Substitutions in a nanobody against a polymerase beta nucleotidyltransferase domain-containing protein

The target is a polymerase beta nucleotidyltransferase domain-containing protein, possibly a single domain of it. Its binding site spans helices and neighboring loops, mixing aromatic side chains with charged and small polar ones.

Target sequence: MLESLLKNSKLISEIKGFCQEKGILDIILFGSVVRGKRKPNDIDVALIFKDKEDLDIAYELRKVFESEGIEVEVVALTYKKIFDPGFLPRENILSEGYSLVNGGFLSESLGLASYEAFIYNLKKFSQSDRMRFHYSLNGRGGNKGFLEETNSIRLAAAVILVPVKNAEKFGDYLGSWEIEYRRVRVLVPKSVSEYGGFDG

Starting nanobody sequence: EVQLVESGGGLVQPGGSLRLSCAASGFTFKYYIMSWVRQAPGKGLEWIGRIFPGGDTDYNPSLQSLVTISRDNSKNTLYLQMNSLRAEDTATYYCARIVLRNNLGKGYWGQGTTVTVSS

A model of the two together, with the target as the first chain:
Amino acid sequence: MLESLLKNSKLISEIKGFCQEKGILDIILFGSVVRGKRKPNDIDVALIFKDKEDLDIAYELRKVFESEGIEVEVVALTYKKIFDPGFLPRENILSEGYSLVNGGFLSESLGLASYEAFIYNLKKFSQSDRMRFHYSLNGRGGNKGFLEETNSIRLAAAVILVPVKNAEKFGDYLGSWEIEYRRVRVLVPKSVSEYGGFDG
Amino acid sequence: EVQLVESGGGLVQPGGSLRLSCAASGFTFKYYIMSWVRQAPGKGLEWIGRIFPGGDTDYNPSLQSLVTISRDNSKNTLYLQMNSLRAEDTATYYCARIVLRNNLGKGYWGQGTTVTVSS
């Protein structure tokens, strides 16, 4: 879904024109569409104003998306609101938000890499099932494993850092193996990740 | 989107054989455990077996002498070979990516293909 939205050059052009015409700072996608859900039930959009929210402008933005057949939920907020401790959605916007205006993740602009940490256990698995999963995850004999397929990082024996765009895919993968897991969003400084602070 | 499409069902005589196919799309097939399940008329779901990415299989013990599950990861296709068919094997057969314990609450099923074993 995210890739198809980004390839819609008409929509992107309209969004950029909308921001310039209305004096909007940014238009940010977040939620399940960014996490790679193929058919999200809703598409969440944060409309970023400099000083004061304007709900009429938020309504106009919704119509721009609707003209392309896309139903969205628009949250109008000021730039300062993104950092307000009382603003509950700020975590999702800061950790997974994708700027349609600037063409990148907000976390990257902050020098951070955003991941979904998957913490799982194999206590119910036989030894042979553990081995089968190990090869599927890590690969075998030149065959690409799912870690590499999803650009994921093994932090510990049963802890995997998965790029946000692949988080839904990874969850589906673990579910297909009937593996119990927990998920938590993490932000990792890119310098630590790139110099092998986790990889060694 | 995840899609699973079964084919190869039909009418077969007792003692006959049949090979069912399942075309998979919308996900990276080769990394997933795949399953076959059947439902006889008026009965509940009966698990047939599963096949791991590497080709290893686990079968329902009551069916293991009658069925063989295989996969072709290059064609994104799952197969069920059935031999020595009996009237009680009459059922709708489903290809599935089953989540038996719900960590995210989802399983994916095809629409099924019907096999009738009758004289």
């Amino acid at each position: 879904m995210l890739e198809s939205l980004l390839k819609n050059s008409k929509l992107i052009s309209e969004i950029k024109g909308f921001c310039q015409e209305k004096g909007i700072l940014d238009i940010i996608l977040f939620g399940s569409v960014v996490r790679g859900k193929r058919k999200p039930n809703d598409i969440d959009v944060a409309l970023i104003f400099k000083d004061k929210e304007d709900l009429d402008i938020a309504y106009e933005l919704r119509k721009v998306f609707e003209s392309e057949g896309i139903e969205v939920e628009v949250v109008a907020l000021t730039y300062k609101k993104i950092f307000d401790p009382g603003f509950l959605p700020r975590e999702n916007i800061l950790s997974e938000g994708y700027s349609l205006v600037n063409g990148g993740f907000l976390s990257e602009s902050l020098g951070l890499a955003s991941y979904e940490a998957f913490i799982y256990n194999l206590k119910k698995f036989s030894q042979s099932d553990r081995m089968r999963f190990h090869y599927s995850l890590n690969g075998r004999g030149g065959n690409k494993g799912f870690l590499e397929e999803t650009n994921s990082i093994r932090l510990a024996a049963a802890v995997i850092l998965v790029p946000v765009k692949n988080a839904e895919k990874f969850g589906d993968y673990l579910g297909s193996w009937e593996i119990e897991y927990r998920r938590v969003r993490v932000l990792v400084p890119k310098s630590v990740s790139e110099y092998g602070g986790f990889d060694g | 989107e995840v899609q699973l499409v079964e084919s190869g069902g039909g009418l077969v005589q007792p003692g006959g054989s049949l090979r069912l196919s399942c075309a998979a799309s919308g996900f990276t097939f080769k990394y997933y455990i795949m399953s076959w399940v059947r439902q006889a008329p008026g009965k509940g779901l009966e698990w047939i077996g599963r096949i791991f990415p590497g080709g290893d299989t686990d079968y329902n013990p009551s069916l293991q002498s009658l069925v063989t599950i295989s996969r072709d990861n290059s064609k994104n296709t799952l197969y069920l070979q059935m031999n020595s068919l009996r009237a009680e094997d009459t059922a709708t057969y489903y290809c599935a990516r089953i989540v038996l314990r719900n960590n995210l609450g989802k399983g994916y099923w095809g629409q099924g293909t019907t096999v009738t074993v009758s004289s």

Every structure and binding effect described here is computed rather than measured. Numbering is sequential along each chain and follows no antibody scheme. Substitutions are always in the nanobody, whose binding loops are CDR1, CDR2 and CDR3, and the starting design serves as the first lead.

The first mutant, R50L, replaces a CDR2 arginine that forms a salt bridge with target D129. It ranks worse. No reliable binding pose emerges, so it is unclear whether the bridge matters or the arginine has another role, such as supporting its neighbors.

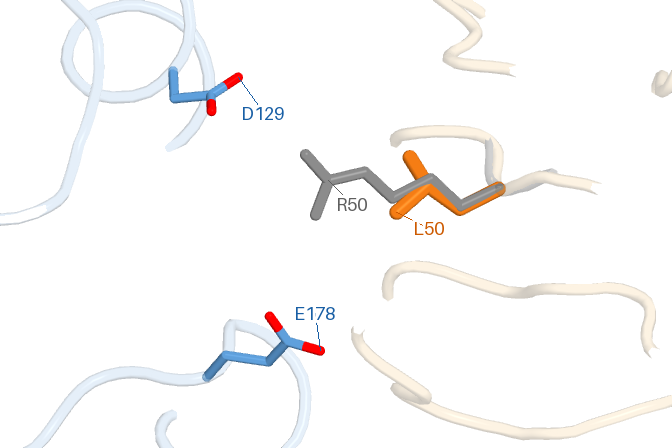
R50L overlaid on the starting pose near target D129 and E178, with the old side chain gray, the new one orange and target residues blue. The close-ups each come from a single predicted structure, whose polar contacts are dashed; the description keeps to bonds found in a majority of the models.

Next, Y32T in CDR1 is paired with V99I in CDR3. The tyrosine rests against target Y173 and S176, and the valine against target G175. The modelled interaction gets stronger, and this mutant becomes the current lead. T32 keeps only the serine contact, I99 lies along target S176, W177 and E178, and binder T28 now meets target F146 and K169. The loops may be settling differently, but neither substitution can be credited alone.

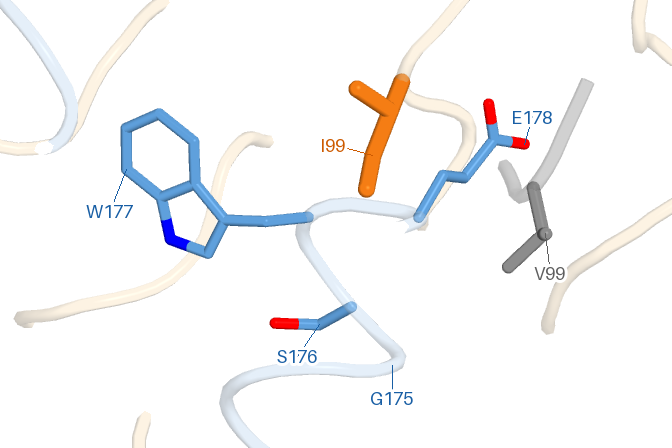
V99I beside target G175 to E178, with the old binder overlaid on the new pose.

P53I and I99L alter a CDR2 proline and the new isoleucine, both of which touch target W177. The pair ranks far worse and cannot be placed with confidence. Losing proline's rigidity or moving the side-chain branch at 99 could each disturb the fit around the tryptophan.

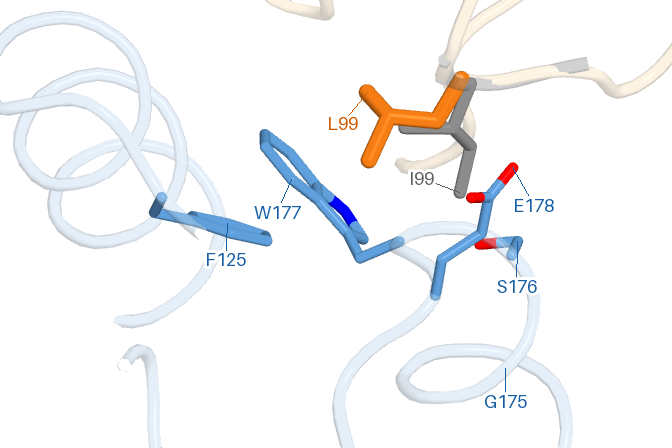
I99L near target F125 and G175 to E178.

G54F puts an aromatic ring on a CDR2 glycine that has no consistent target contact. It is predicted to be advantageous and is carried forward. F54 nestles against target Y135, S136, G139 and N143, while binder P53 gains contact with target S136. The ring probably helps by covering previously unused surface.

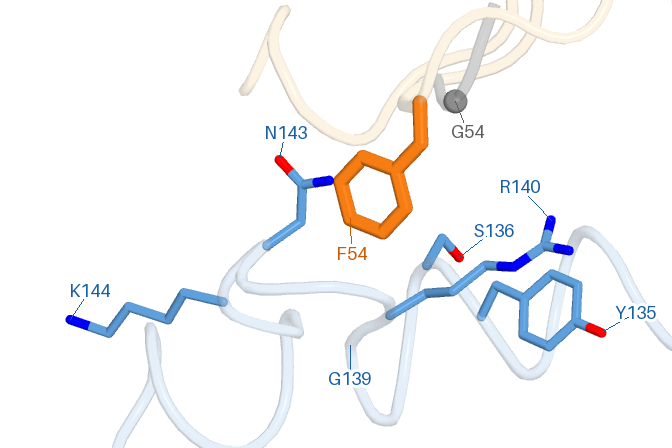
G54F beside target Y135, S136, G139 and N143.

The next mutant combines T28S, F54D and I99P. In the current lead, T28 of CDR1 touches target F146, F54 covers the patch just described, and I99 meets target W177 and E178. The ranking is about the same, so the lead stays. S28 keeps its contact, D54 forms a salt bridge with target R140, and P99 retains target E178. The new charge pair may offset the lost ring packing, although contacts also shift elsewhere.

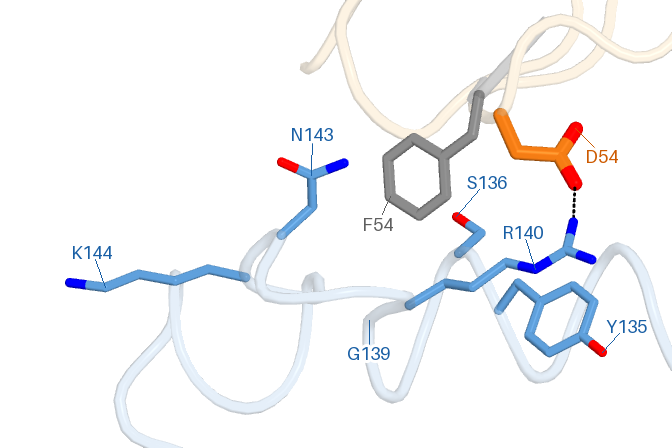
F54D near target Y135, S136, R140 and N143.

T28D, R97Y and I99L revisit two of those positions and replace a CDR3 arginine that now pairs with target D172. The modelled interaction gets much weaker. D28 gains a salt bridge with target K169, but Y97 merely rests on target S176, and L99 shifts to target D172 and G175. Loss of the arginine's charge pair is a plausible cause, as is the leucine, which has now appeared in two poor mutants.

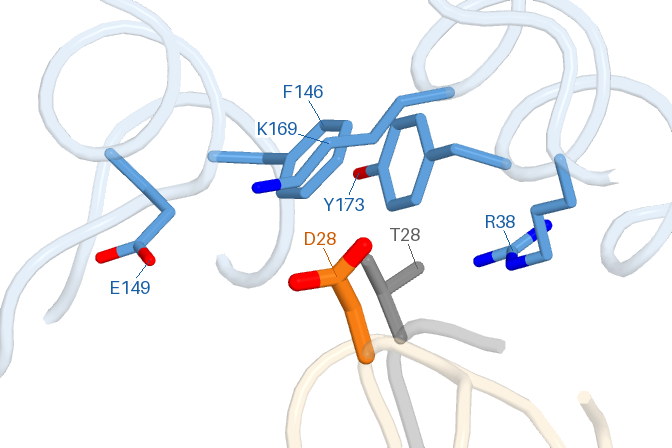
T28D near target F146, E149 and K169.

Y31I changes a CDR1 tyrosine that sits among target K144, G145, F146, E149 and Y173 and hydrogen-bonds to the K144 backbone. The substitution is predicted to be severely damaging, and no dependable pose remains. Isoleucine presumably lacks both the reach to fill this pocket and the hydroxyl to anchor there.

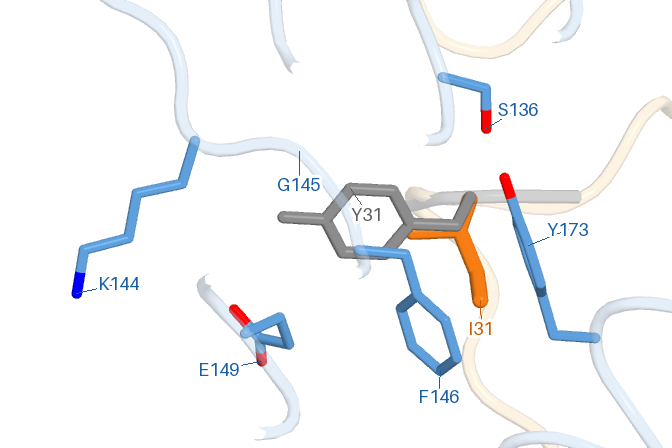
Y31I among target K144, G145, F146, E149 and Y173.

F27M, K30T and T32G alter CDR1 residues that only graze the target, at D172, at K144, and at S176 and W177, respectively. This mutant ranks worse. M27 and T30 make no lasting contact, G32 remains marginal, and binder R97 loses its salt bridge with target D172. The cost may therefore be indirect, through a change in loop shape.

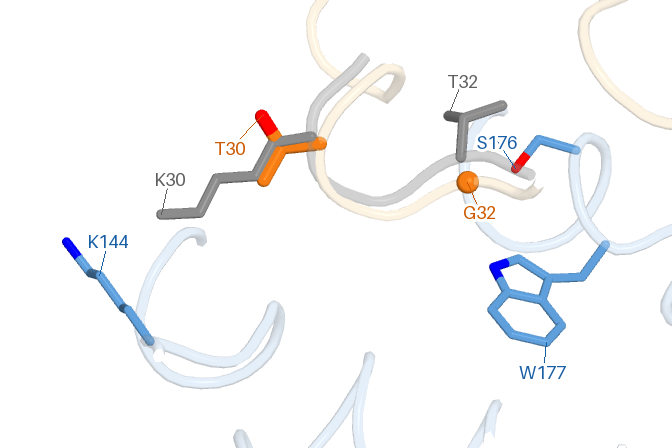
T32G and K30T near target K144, S176 and W177.

F27Y and R97H both lie near target D172, which the phenylalanine brushes and the arginine pairs with. Together they rank far worse. Y27 has no stable target contact, and H97 only skims target S176. Histidine is shorter than arginine and mostly uncharged, so the missing salt bridge is again a likely contributor.

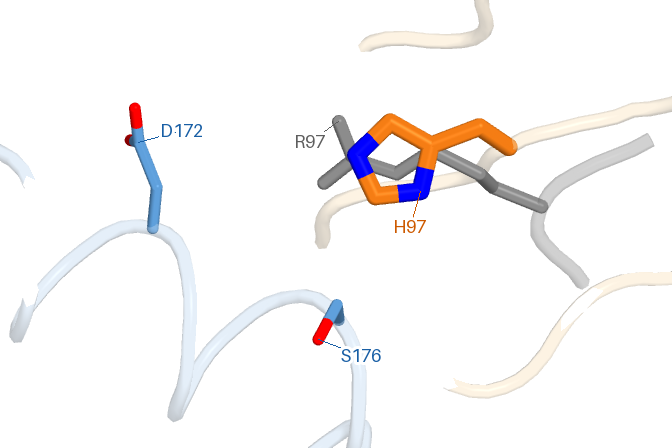
R97H beside target D172 and S176.

G26D and I99Y replace a CDR1 glycine at the edge of target R38 and the isoleucine against target W177 and E178. They are predicted to be tolerated, with no clear gain, and are not kept. D26 stays peripheral, while Y99 preserves the packing, reaches target F125 and hydrogen-bonds to target D129. Position 99 evidently has room for a ring, but extra contacts need not improve a design.

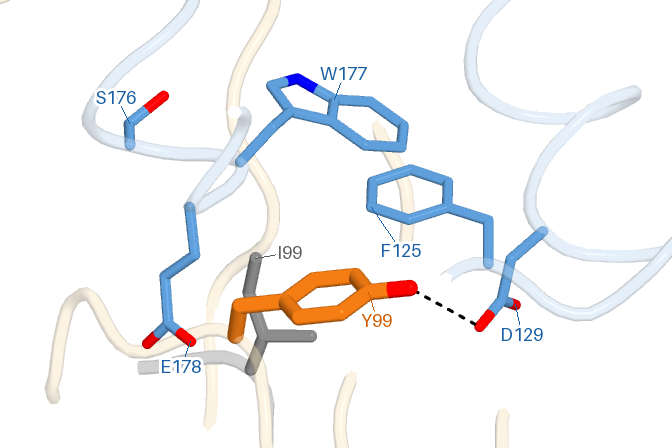
I99Y among target F125, D129, W177 and E178.

K30Y comes with F54N. The lysine lightly touches target K144, and the phenylalanine covers target Y135, S136, G139 and N143. A much weaker modelled interaction results. Y30 just reaches target N143 and K144, N54 only brushes target R132, and binder P53 loses target S136. Asparagine offers neither the ring's packing nor aspartate's charge, which may explain the drop, though K30Y could contribute.

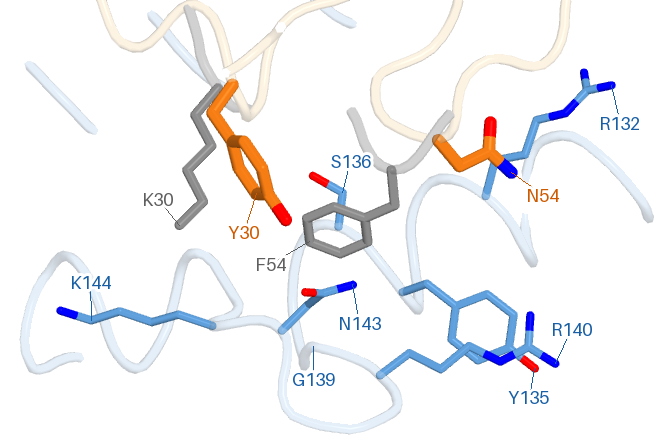
F54N and K30Y near target R132, Y135, S136, N143 and K144.

Y31L and F54Y change the tyrosine in the pocket by target F146 and the ring over target Y135. The combination is predicted to be highly damaging and yields no trustworthy pose. By analogy with Y31I, the loss of Y31 is the likelier cause, and F54Y cannot be judged separately.

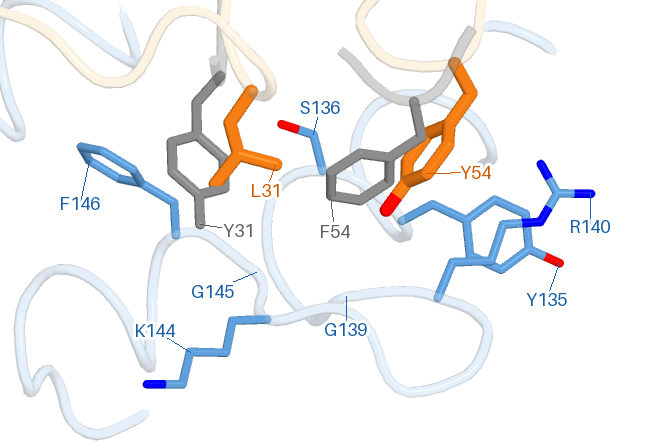
Y31L and F54Y near target Y135, S136, K144 and F146.

I99V restores the starting valine where isoleucine contacts target W177 and E178. The ranking is essentially unchanged, and the current lead keeps I99. Valine touches the same residues, suggesting that the extra methyl group contributes little here.

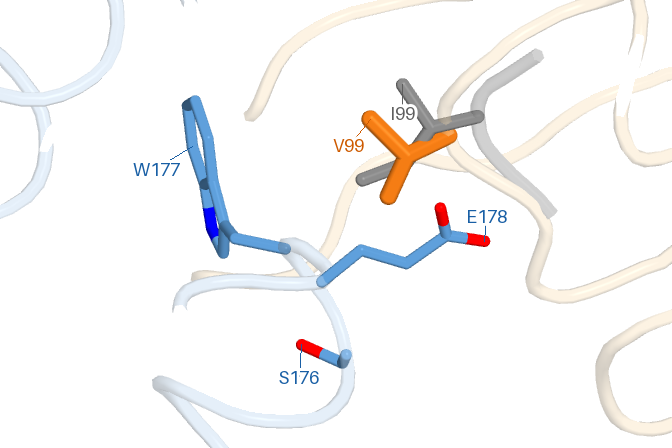
I99V beside target S176, W177 and E178.

N103Y enlarges a CDR3 residue in glancing contact with target E178. The modelled interaction holds steady, and the substitution is not adopted. Tyrosine makes the same faint contact, as might be expected at the rim of an interface.

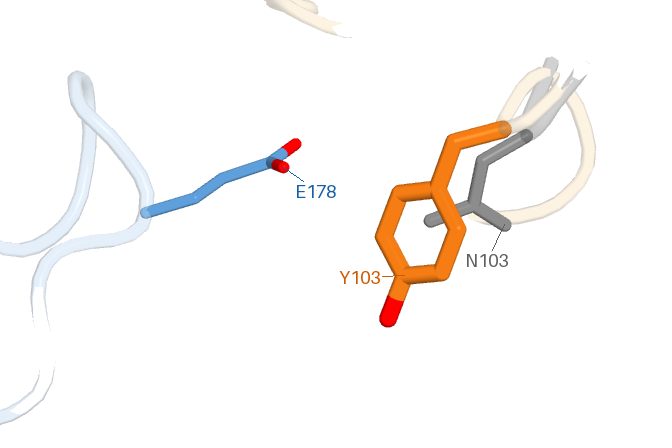
N103Y near target E178.

F27R introduces a positive charge in place of the phenylalanine that grazes target D172. It ranks far worse. R27 forms a salt bridge with target E149 but sits near the like-charged target K169. Meanwhile, binder R97 loses its bridge to target D172, and binder P53 and F54 lose target S136. The new charge pair seems to come at the expense of the wider fit.

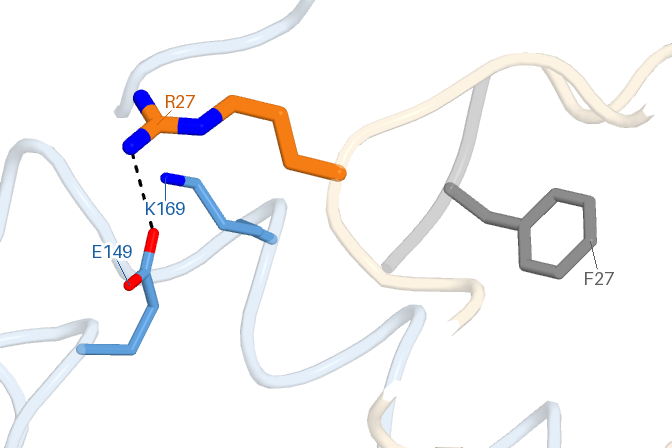
F27R near target E149 and K169, with the old binder overlaid on the new pose.

D58Y removes a CDR2 aspartate that pairs with target R132 but also lies near the negative charge of target D129. The modelled interaction gets weaker. Y58 finds no regular partner, and binder R50 loses its bridge to target D129. The aspartate's attraction to the target arginine probably outweighs the nearby repulsion.

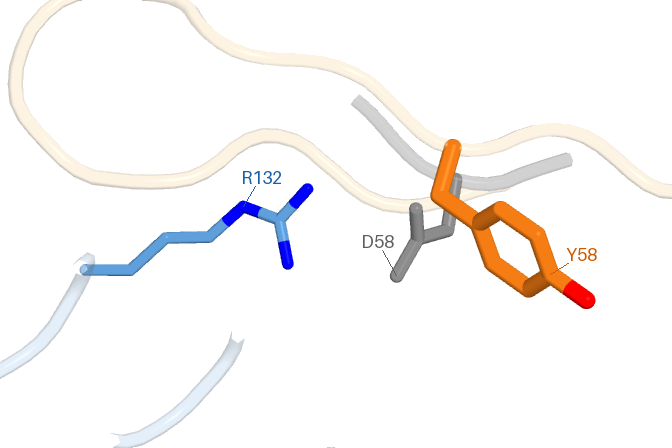
D58Y beside target R132.

T28D, T32Y and I99P bring together side chains seen earlier in other settings. In the current lead, T28 touches target F146, T32 skims target S176 and W177, and I99 rests on target W177 and E178. This mutant ranks better and becomes the lead. D28 keeps its packing and forms a salt bridge with target K169, despite the nearby target E149. Y32 lies against target Y173 and S176 and hydrogen-bonds to target D172 and the Y173 backbone. P99 touches target E178, binder Y31 adds hydrogen bonds to target S136 and E149, and binder L100 reaches target F125. A closer CDR1 fit is a reasonable explanation, though the individual contributions are not separated.

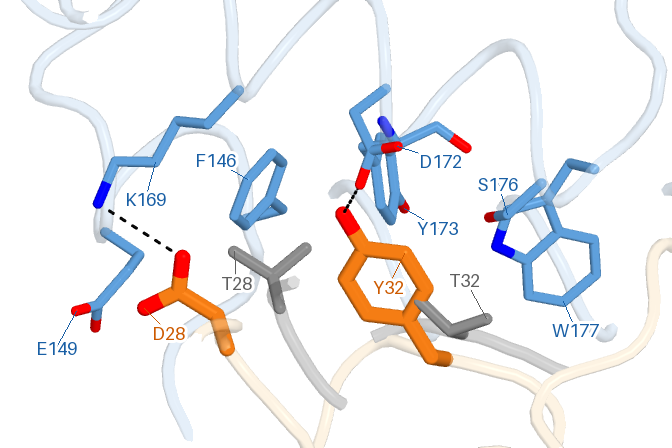
T28D and T32Y among target F146, K169, D172, Y173 and S176.

That mutant is the best overall and ranks far better than the start, with a moderately confident predicted interface. It carries T28D, G54F and V99P, position 32 having returned to tyrosine.

Final sequence: EVQLVESGGGLVQPGGSLRLSCAASGFDFKYYIMSWVRQAPGKGLEWIGRIFPFGDTDYNPSLQSLVTISRDNSKNTLYLQMNSLRAEDTATYYCARIPLRNNLGKGYWGQGTTVTVSS

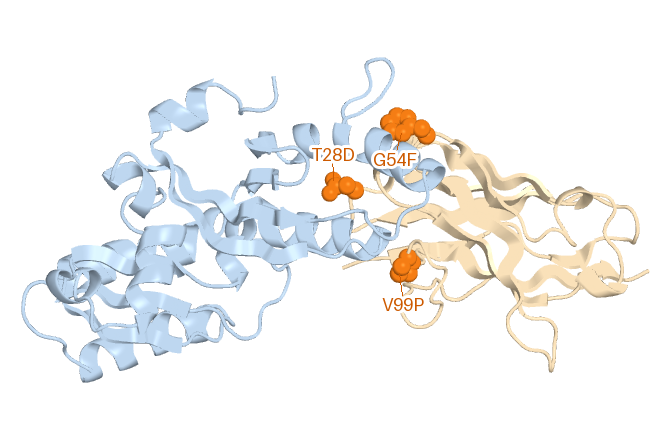
The final complex, with the target pale blue, the binder pale orange and side chains that differ from the start as orange spheres.

The predictions favor an aromatic core for this interface. Binder Y31 belongs in the pocket by target F146 and Y173, and both mutants with an aliphatic residue there rank far worse. Phenylalanine at binder 54, covering the surface by target Y135 and S136, is the only substitution shown to help on its own, although aspartate is tolerated in one combination. Binder I33, F52, P53 and L100 surround target W177 in the final model, but none was varied alone.

Around that core, the predictions favor complementary charges: binder R97 against target D172, binder D58 against target R132 and, in the company of Y32 and P99, binder D28 against target K169. Every mutant that breaks the R97 bridge ranks worse. Arginine is also preferred to leucine at binder 50, even though the final design lacks its bridge to target D129. Binder position 99 is permissive, accepting valine, isoleucine and, in combinations, proline or tyrosine, while leucine appears only in poor mutants. The changes to avoid are removing the ring at 31, placing arginine at 27 and giving up the charges at 58 or 97.